# Designing a minibinder against YvdT

The target was the putative HTH-type transcriptional regulator YvdT from Ruminiclostridium.

Target sequence: MPKNLTNVKEDILAVTRQMIKETGYSELNIRNIAARCGVATGTVYNYYSSKNQIIAEILLNEWNLMLRRVDQSTRHSAPRIDKLKIIYDELNNFMINVHGKWFQTHPVENTEEMNVSKLNEKRKLLRNQISEKVLALVQPAAEKKQHSREAVDISDIIAHVLISYSNEEAEFSRLKPALAALLEQLADASI

Starting binder sequence: MKAIEELEKIFYDETLKKLSKLSPDKSEKTLKKLEKLIKAAYENGILKYFNFYILYIFVDGDVKI

The two are predicted to dock like this:
Amino acid sequence: MPKNLTNVKEDILAVTRQMIKETGYSELNIRNIAARCGVATGTVYNYYSSKNQIIAEILLNEWNLMLRRVDQSTRHSAPRIDKLKIIYDELNNFMINVHGKWFQTHPVENTEEMNVSKLNEKRKLLRNQISEKVLALVQPAAEKKQHSREAVDISDIIAHVLISYSNEEAEFSRLKPALAALLEQLADASI
Amino acid sequence: MKAIEELEKIFYDETLKKLSKLSPDKSEKTLKKLEKLIKAAYENGILKYFNFYILYIFVDGDVKI
């Protein structure tokens, strides 16, 4: 579809996304993004204060699309272990697309101290979103009741395992025996 | 210790704590399988390289999740 010239923000996101695919993260800067959009550098700064703010919005949009695909793909009747595989495969697809296609060249490692508390805060938020998808499998809501603390803790543990192994290398078959055994021990409690 | 390693240890310790609080009616064999998976991920540093960049971008980009 032709783009409206007043949709500069959408153009910045689309152009930046394409530039990441072509040249990677480390070669991005606001000046190059503006040039590719056909706008002044100051115009980009009206919307974003840094390249990382642009990239963060792109990554969050990809993450949210992944969560929507999880919802759509787990809606149907299927064994709980098969639904955990769906979540894992979607996480893996997200990680492979980001790692293998966006950061193929290693950015120079930042030698400055990072704020670990803020990193952990973001990590918890992302994990909690996955844990919520898992919780629906662990303790389906048949009535308007609060989930048990144990179901929440189990869901957090499962989410940790799925996220930890959603690196590009690990097959679900490595995780399945432990996850299936845990789910079998919970089956009667969920009914 | 690098921020990556510190972050991984925090998350690992928190998850093992949750695992230790699970009801005693879960089989010891099942809990040991989960523990081995969690420890293997931590020892291999699976998250340190990849997820650090995602988290760093979310922090530096000031995105609201």

All structures and binding outcomes described here were computed, and none was measured in an assay.

## Candidate 1: E14I and K26E

In the starting design, the first reference, binder E14 and K26 formed salt bridges with target K124 and E150, respectively. With E14I and K26E, the candidate ranked far worse. It had no reliable pose, though placing a glutamate beside target E150 plausibly turned attraction into repulsion.

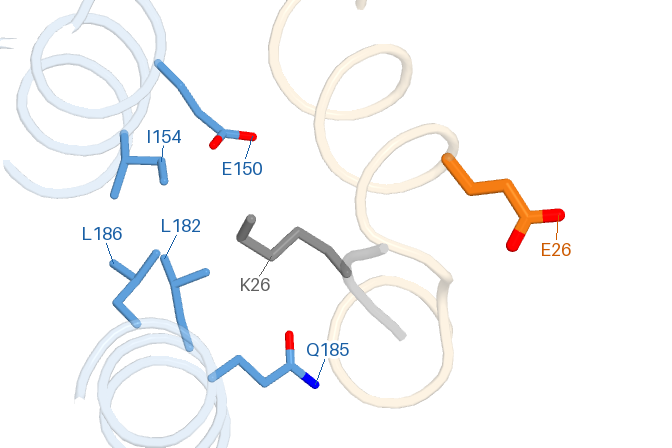
K26E overlaid on the reference pose near target E150 and Q185, with the old side chain gray, the new one orange and target residues blue. In every panel, a dashed line is a polar contact in that particular model; a bond that most other predictions lack is treated as absent in the text.

## Candidate 2: L19Q, Y49H, F50Y and Y53R

Binder L19 in helix 1 rested against target I157, while Y49, F50 and Y53 in helix 3 met target H99 (faintly), M95 and P107. Mutating all four gave a much poorer predicted binder. Its placement was uncertain, so lost hydrophobic contact was only a possible cause.

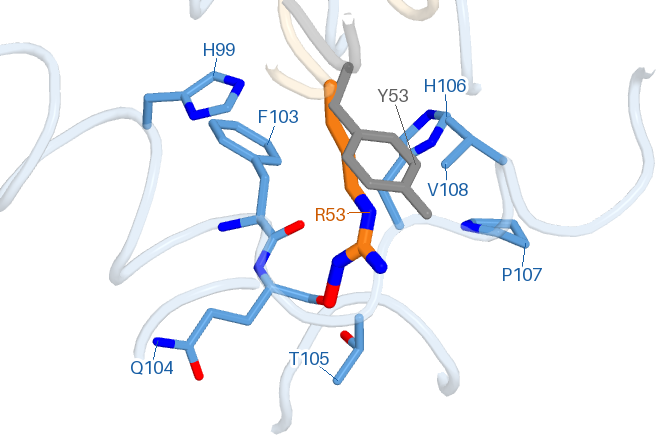
Y53R near target F103, P107 and V108.

## Candidate 3: I4F and V63Q

Binder I4 had no consistent partner, whereas V63 in the tail touched target A56 and L60 and made a backbone hydrogen bond to K122. The two mutations were predicted to be harmful. Binder F4 remained unengaged, and Q63 lost only target L60, suggesting that an amide suited this nonpolar patch less well.

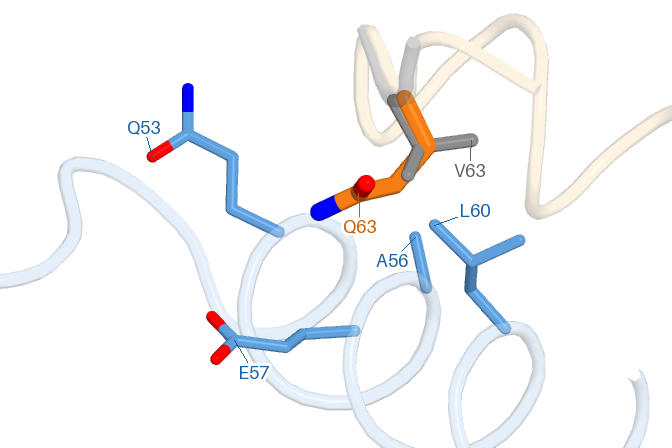
V63Q beside target A56 and L60.

## Candidate 4: F52K and Y56F

Binder F52 and Y56, in helix 3, both leaned on target M114. The candidate replacing them ranked better and became the reference. Binder K52 only grazed target F103 and V108, but F56 settled among target N52, I55, A56, L59, W102 and F103, as binder I57 gave up target Y25 and N52. A ring without a hydroxyl may have suited this largely hydrophobic site, although neither mutation was tested alone.

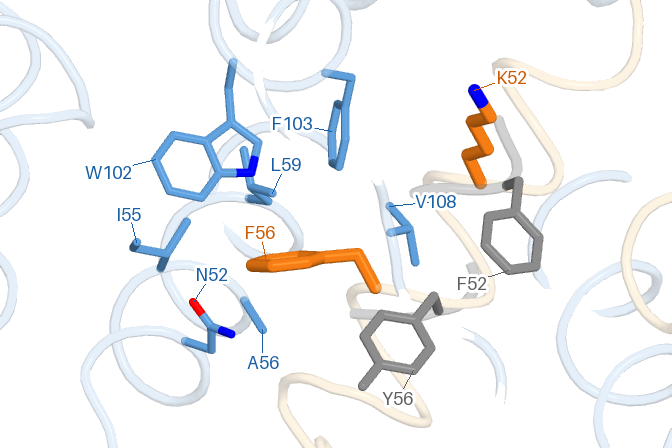
Y56F and F52K with target I55, L59, W102 and F103.

## Candidate 5: F11Q, T30W, I54E and V63D

Binder F11 touched target R123, R127 and H160, and T30 fitted against target A181, L182 and Q185. Binder I54 now met target R123 and L126, and V63 met target A56. Together the mutations were predicted to diminish binding greatly. No dependable complex emerged; crowding at position 30 or the loss of nonpolar side chains could have been responsible.

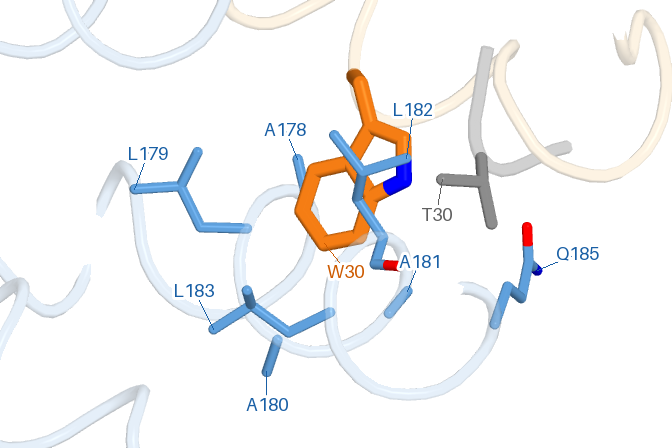
T30W overlaid on the reference pose near target A181, L182 and Q185.

## Candidate 6: I4L, F11Q, L19P and F50Q

Binder I4 lacked a regular partner, F11 lay against target R123, R127 and H160, L19 against target I157, and F50 against target W63, M95 and I163. This combination ranked far worse and could not be placed reliably. Proline may have disrupted helix 1, while the glutamines removed aromatic surface.

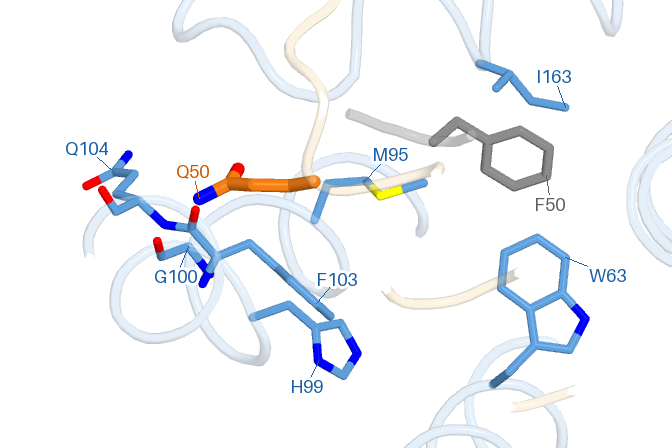
F50Q overlaid on the reference pose near target W63, M95 and I163.

## Candidate 7: E6K, S27R, Y49F and I54T

Binder E6 touched target V116, and S27 hydrogen-bonded to target Q185. In helix 3, Y49 met target F103 and N167, and I54 met target R123 and L126. The mutations were predicted to be very harmful. Binder K6 kept its contact and R27 gained a salt bridge to target E150, but F49 and T54 disengaged. Binder positions 23 and 27 also lost their hydrogen bonds, and these losses probably outweighed the new bridge.

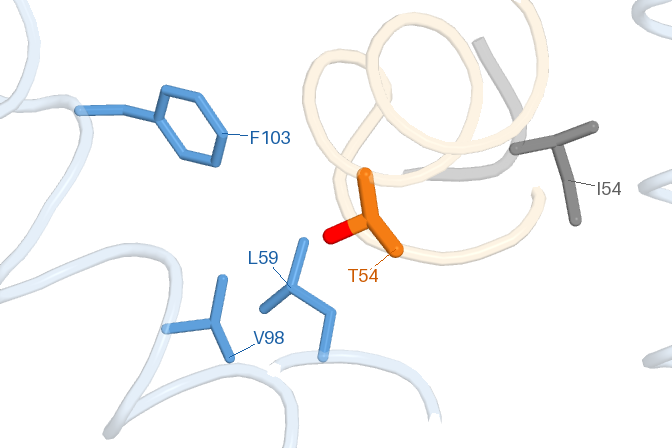
I54T near target L59, V98 and F103, with the old binder overlaid on the new pose.

## Candidate 8: K26M and Y49H

Binder K26, in the loop after helix 1, paired with target E150, while Y49 contacted target F103 and N167. Replacing both produced a far poorer predicted binder. Binder M26 lay against target Q185, H49 found no lasting partner, and S23 lost its hydrogen bonds to target E150. The lysine's charge may have helped anchor the loop.

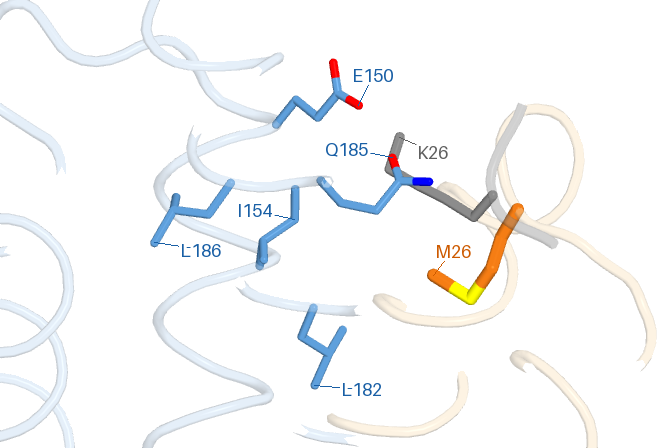
K26M near target E150 and Q185.

## Candidate 9: K26Y and A40F

Binder K26, the partner of target E150, was mutated along with A40, which brushed target Y165. The candidate ranked far worse. Binder Y26 reached target I154, Q185 and L186, while F40 stayed peripheral and helix 1 shed contacts. Extra packing apparently could not replace the salt bridge.

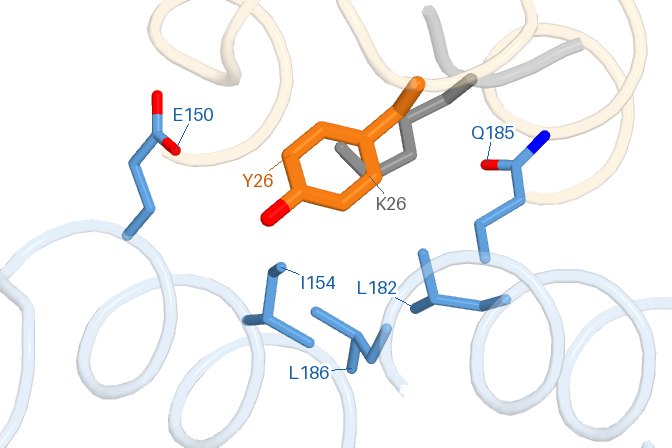
K26Y among target E150, I154, Q185 and L186.

## Candidate 10: F11H and S23Y

Binder F11 sat against target R123, R127 and H160, and S23 hydrogen-bonded to target E150 through both backbone and side chain. Predicted binding fell sharply with these mutations. No trustworthy pose was available to explain why, but tyrosine may have been too bulky for the serine's place.

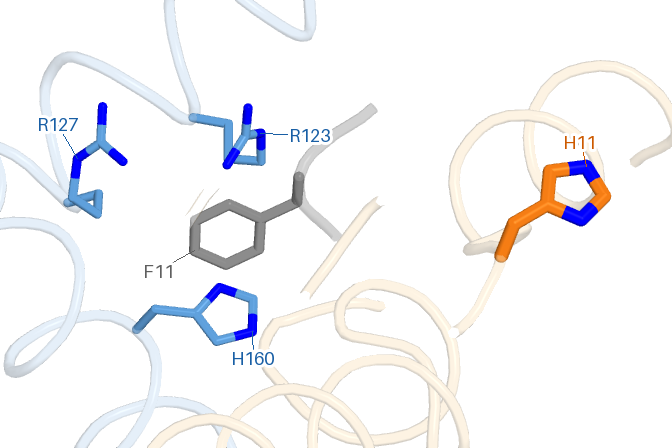
F11H overlaid on the reference pose near target R123, R127 and H160.

## Candidate 11: F11S and A40S

Serine replaced both binder F11, beside target R123, R127 and H160, and binder A40, at the edge of target Y165. The pair was predicted to boost binding and was carried forward. Binder S11 hydrogen-bonded to target R123 and H160, while S40 made only glancing contact. A small hydroxyl group plausibly suited this polar site. Glutamine and histidine had been tried here only alongside other mutations, so their own effects remained unknown.

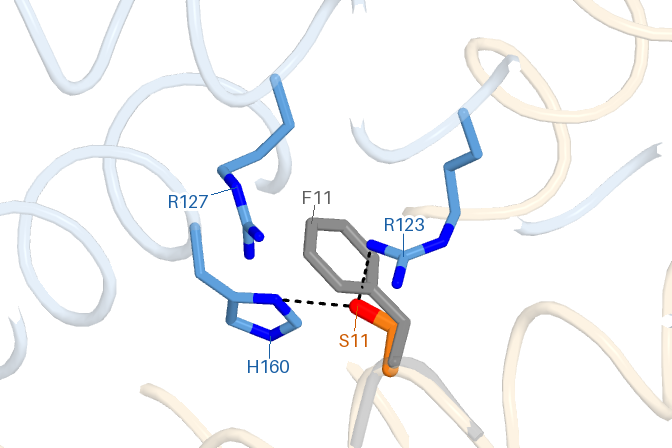
F11S with target R123, R127 and H160.

## Candidate 12: K18H and D60L

Binder K18 formed a salt bridge with target D156 and touched D153 and I157, close to the like-charged R127. Binder D60 hydrogen-bonded to the backbone of target E109. The candidate ranked worse than the new reference. Binder H18 bonded to target D153, and L60 met target N52, V108 and M114, which perhaps failed to repay the lost salt bridge and backbone bond.

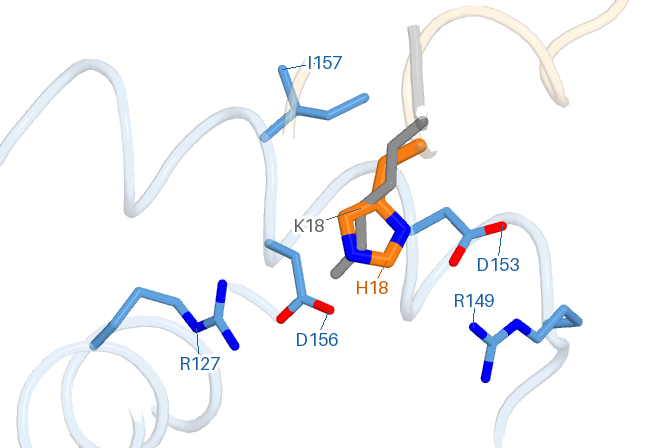
K18H near target D153, D156 and I157.

## Candidate 13: L34I and A41M

In helix 2, binder L34 contacted target A178 and L182, and A41 contacted target Y165. Mutating them gave a poorer predicted binder. Binder I34 kept the same partners and M41 added target V161, but the pose shifted and binder S27 lost its backbone bond to target Q185. The longer methionine may have displaced the helix.

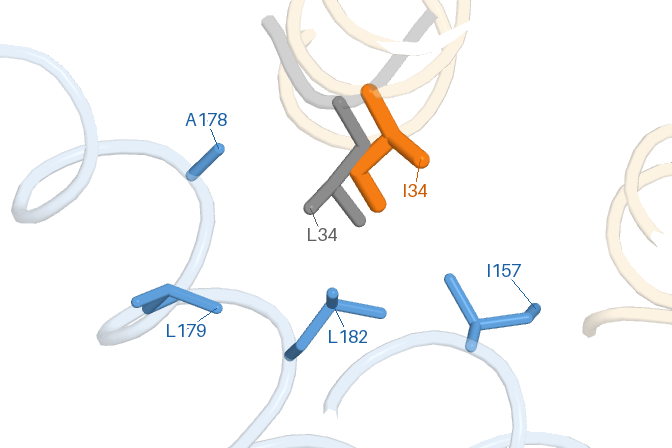
L34I beside target A178 and L182.

## Candidate 14: F56Y and D60K

Binder F56 sat among target N52, I55, A56, L59 and F103, and D60 held the backbone of target E109. The mutations were predicted to be harmless but brought no gain, so the reference stayed. Binder Y56 moved to target V108 and M114, while K60 formed a salt bridge with target E112. That bridge may have offset leaving the hydrophobic site, or phenylalanine may have mattered less than its contacts suggested.

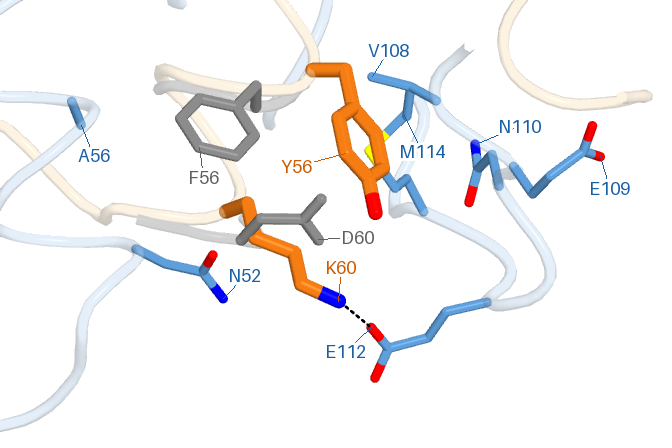
F56Y and D60K with target N52, V108, E112 and M114.

## Candidate 15: E14N, A41H, F50Y and L55N

Binder E14 now formed salt bridges with target R123 and R127, and A41 touched target Y165. Binder F50 met target W63, R123 and I163, and L55 met target V108, M114 and L119. The candidate ranked far worse. Binder H41 and Y50 gained hydrogen bonds, but Y50 left target W63, N14 disengaged and N55 scarcely reached target L119. Lost hydrophobic packing probably contributed.

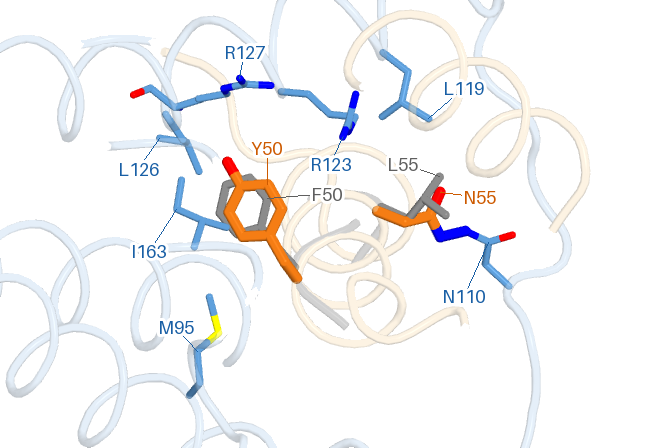
F50Y and L55N near target M95, L119, R127 and I163.

## Candidate 16: E14R and L34I

Binder E14 paired with target R123 and R127, and L34 rested on target A178 and L182. With both mutated, the candidate ranked about level with the reference, which was retained. Binder I34 preserved its contacts, while R14 lost the bridges and approached the like-charged target K124. Those bridges therefore seemed dispensable, and suspicion fell more heavily on K26E in candidate 1 and A41M in candidate 13.

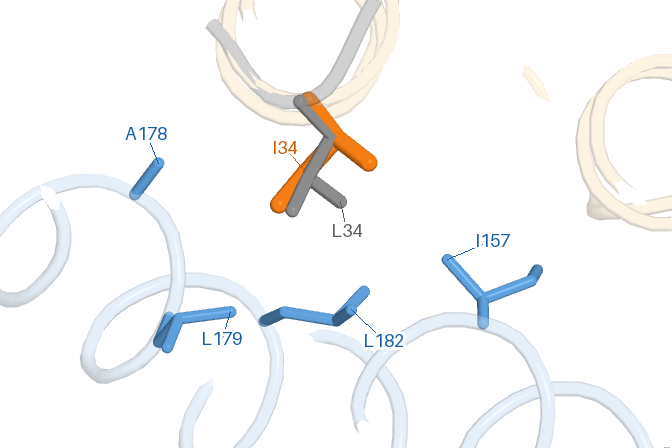
L34I with target I157, A178 and L182.

## Candidate 17: I10E, I46L, Y49G and Y53F

Binder I10 skimmed target V116 and N120, I46 touched target S164, Y165 and E168, and Y49 touched target N167. Binder Y53 lay among target L59, F94 and L126, hydrogen-bonding to the L59 backbone. The mutations were predicted to be helpful and were kept. Binder E10 settled against target N120, L46 retained target Y165 and E168, and the G49 backbone bonded to target H99. Binder F53 lost the hydrogen bond but added target W63, and the binder's N-terminus engaged target N110 and T111. A better hydrophobic fit at position 53 was plausible, though no mutation was isolated.

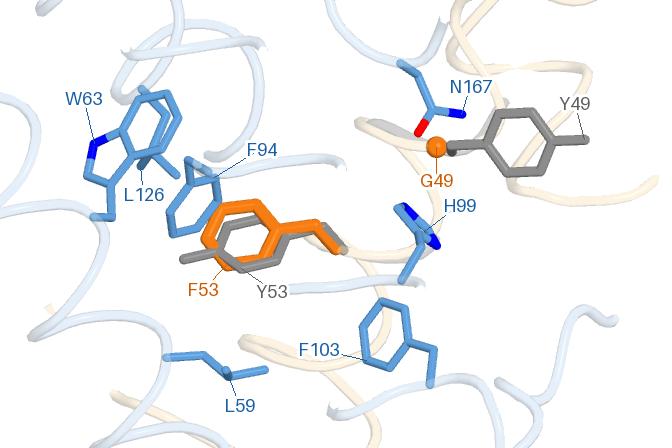
Y53F and Y49G with target L59, W63, F94 and H99.

## The final design and what the predictions favored

Candidate 17 was the best design overall and ranked far better than the start. It carried I10E, F11S, A40S, I46L, Y49G, F52K, Y53F and Y56F.

Final binder sequence: MKAIEELEKESYDETLKKLSKLSPDKSEKTLKKLEKLIKSAYENGLLKGFNKFILFIFVDGDVKI

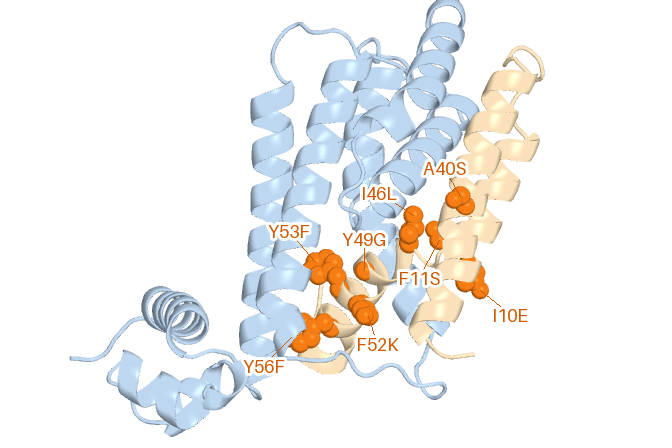
The final complex, with the target pale blue, the binder pale orange and side chains that differ from the start as orange spheres.

Because mutations always came in groups, the preferences at single positions were inferences. In binder helix 3, the predictions favored hydrophobic side chains: F50 and F53 around target W63, I54 against target L126, L55 against target M114 and L119, and F56 near target L59 and F103. Helix 2 seemed best served by compact residues, with T30 at target Q185 and A41 at target Y165, and by leucine or isoleucine at position 34.

Elsewhere, they favored matched polar groups: binder S11 for target R123 and H160, K18 for target D156, and S23 and K26 for target E150. The charge at binder position 14 appeared less important. The predictions argued against replacing binder K26, adding bulk at positions 23, 30 or 41, putting proline in helix 1, or making L19, F50, I54, L55 or V63 more polar.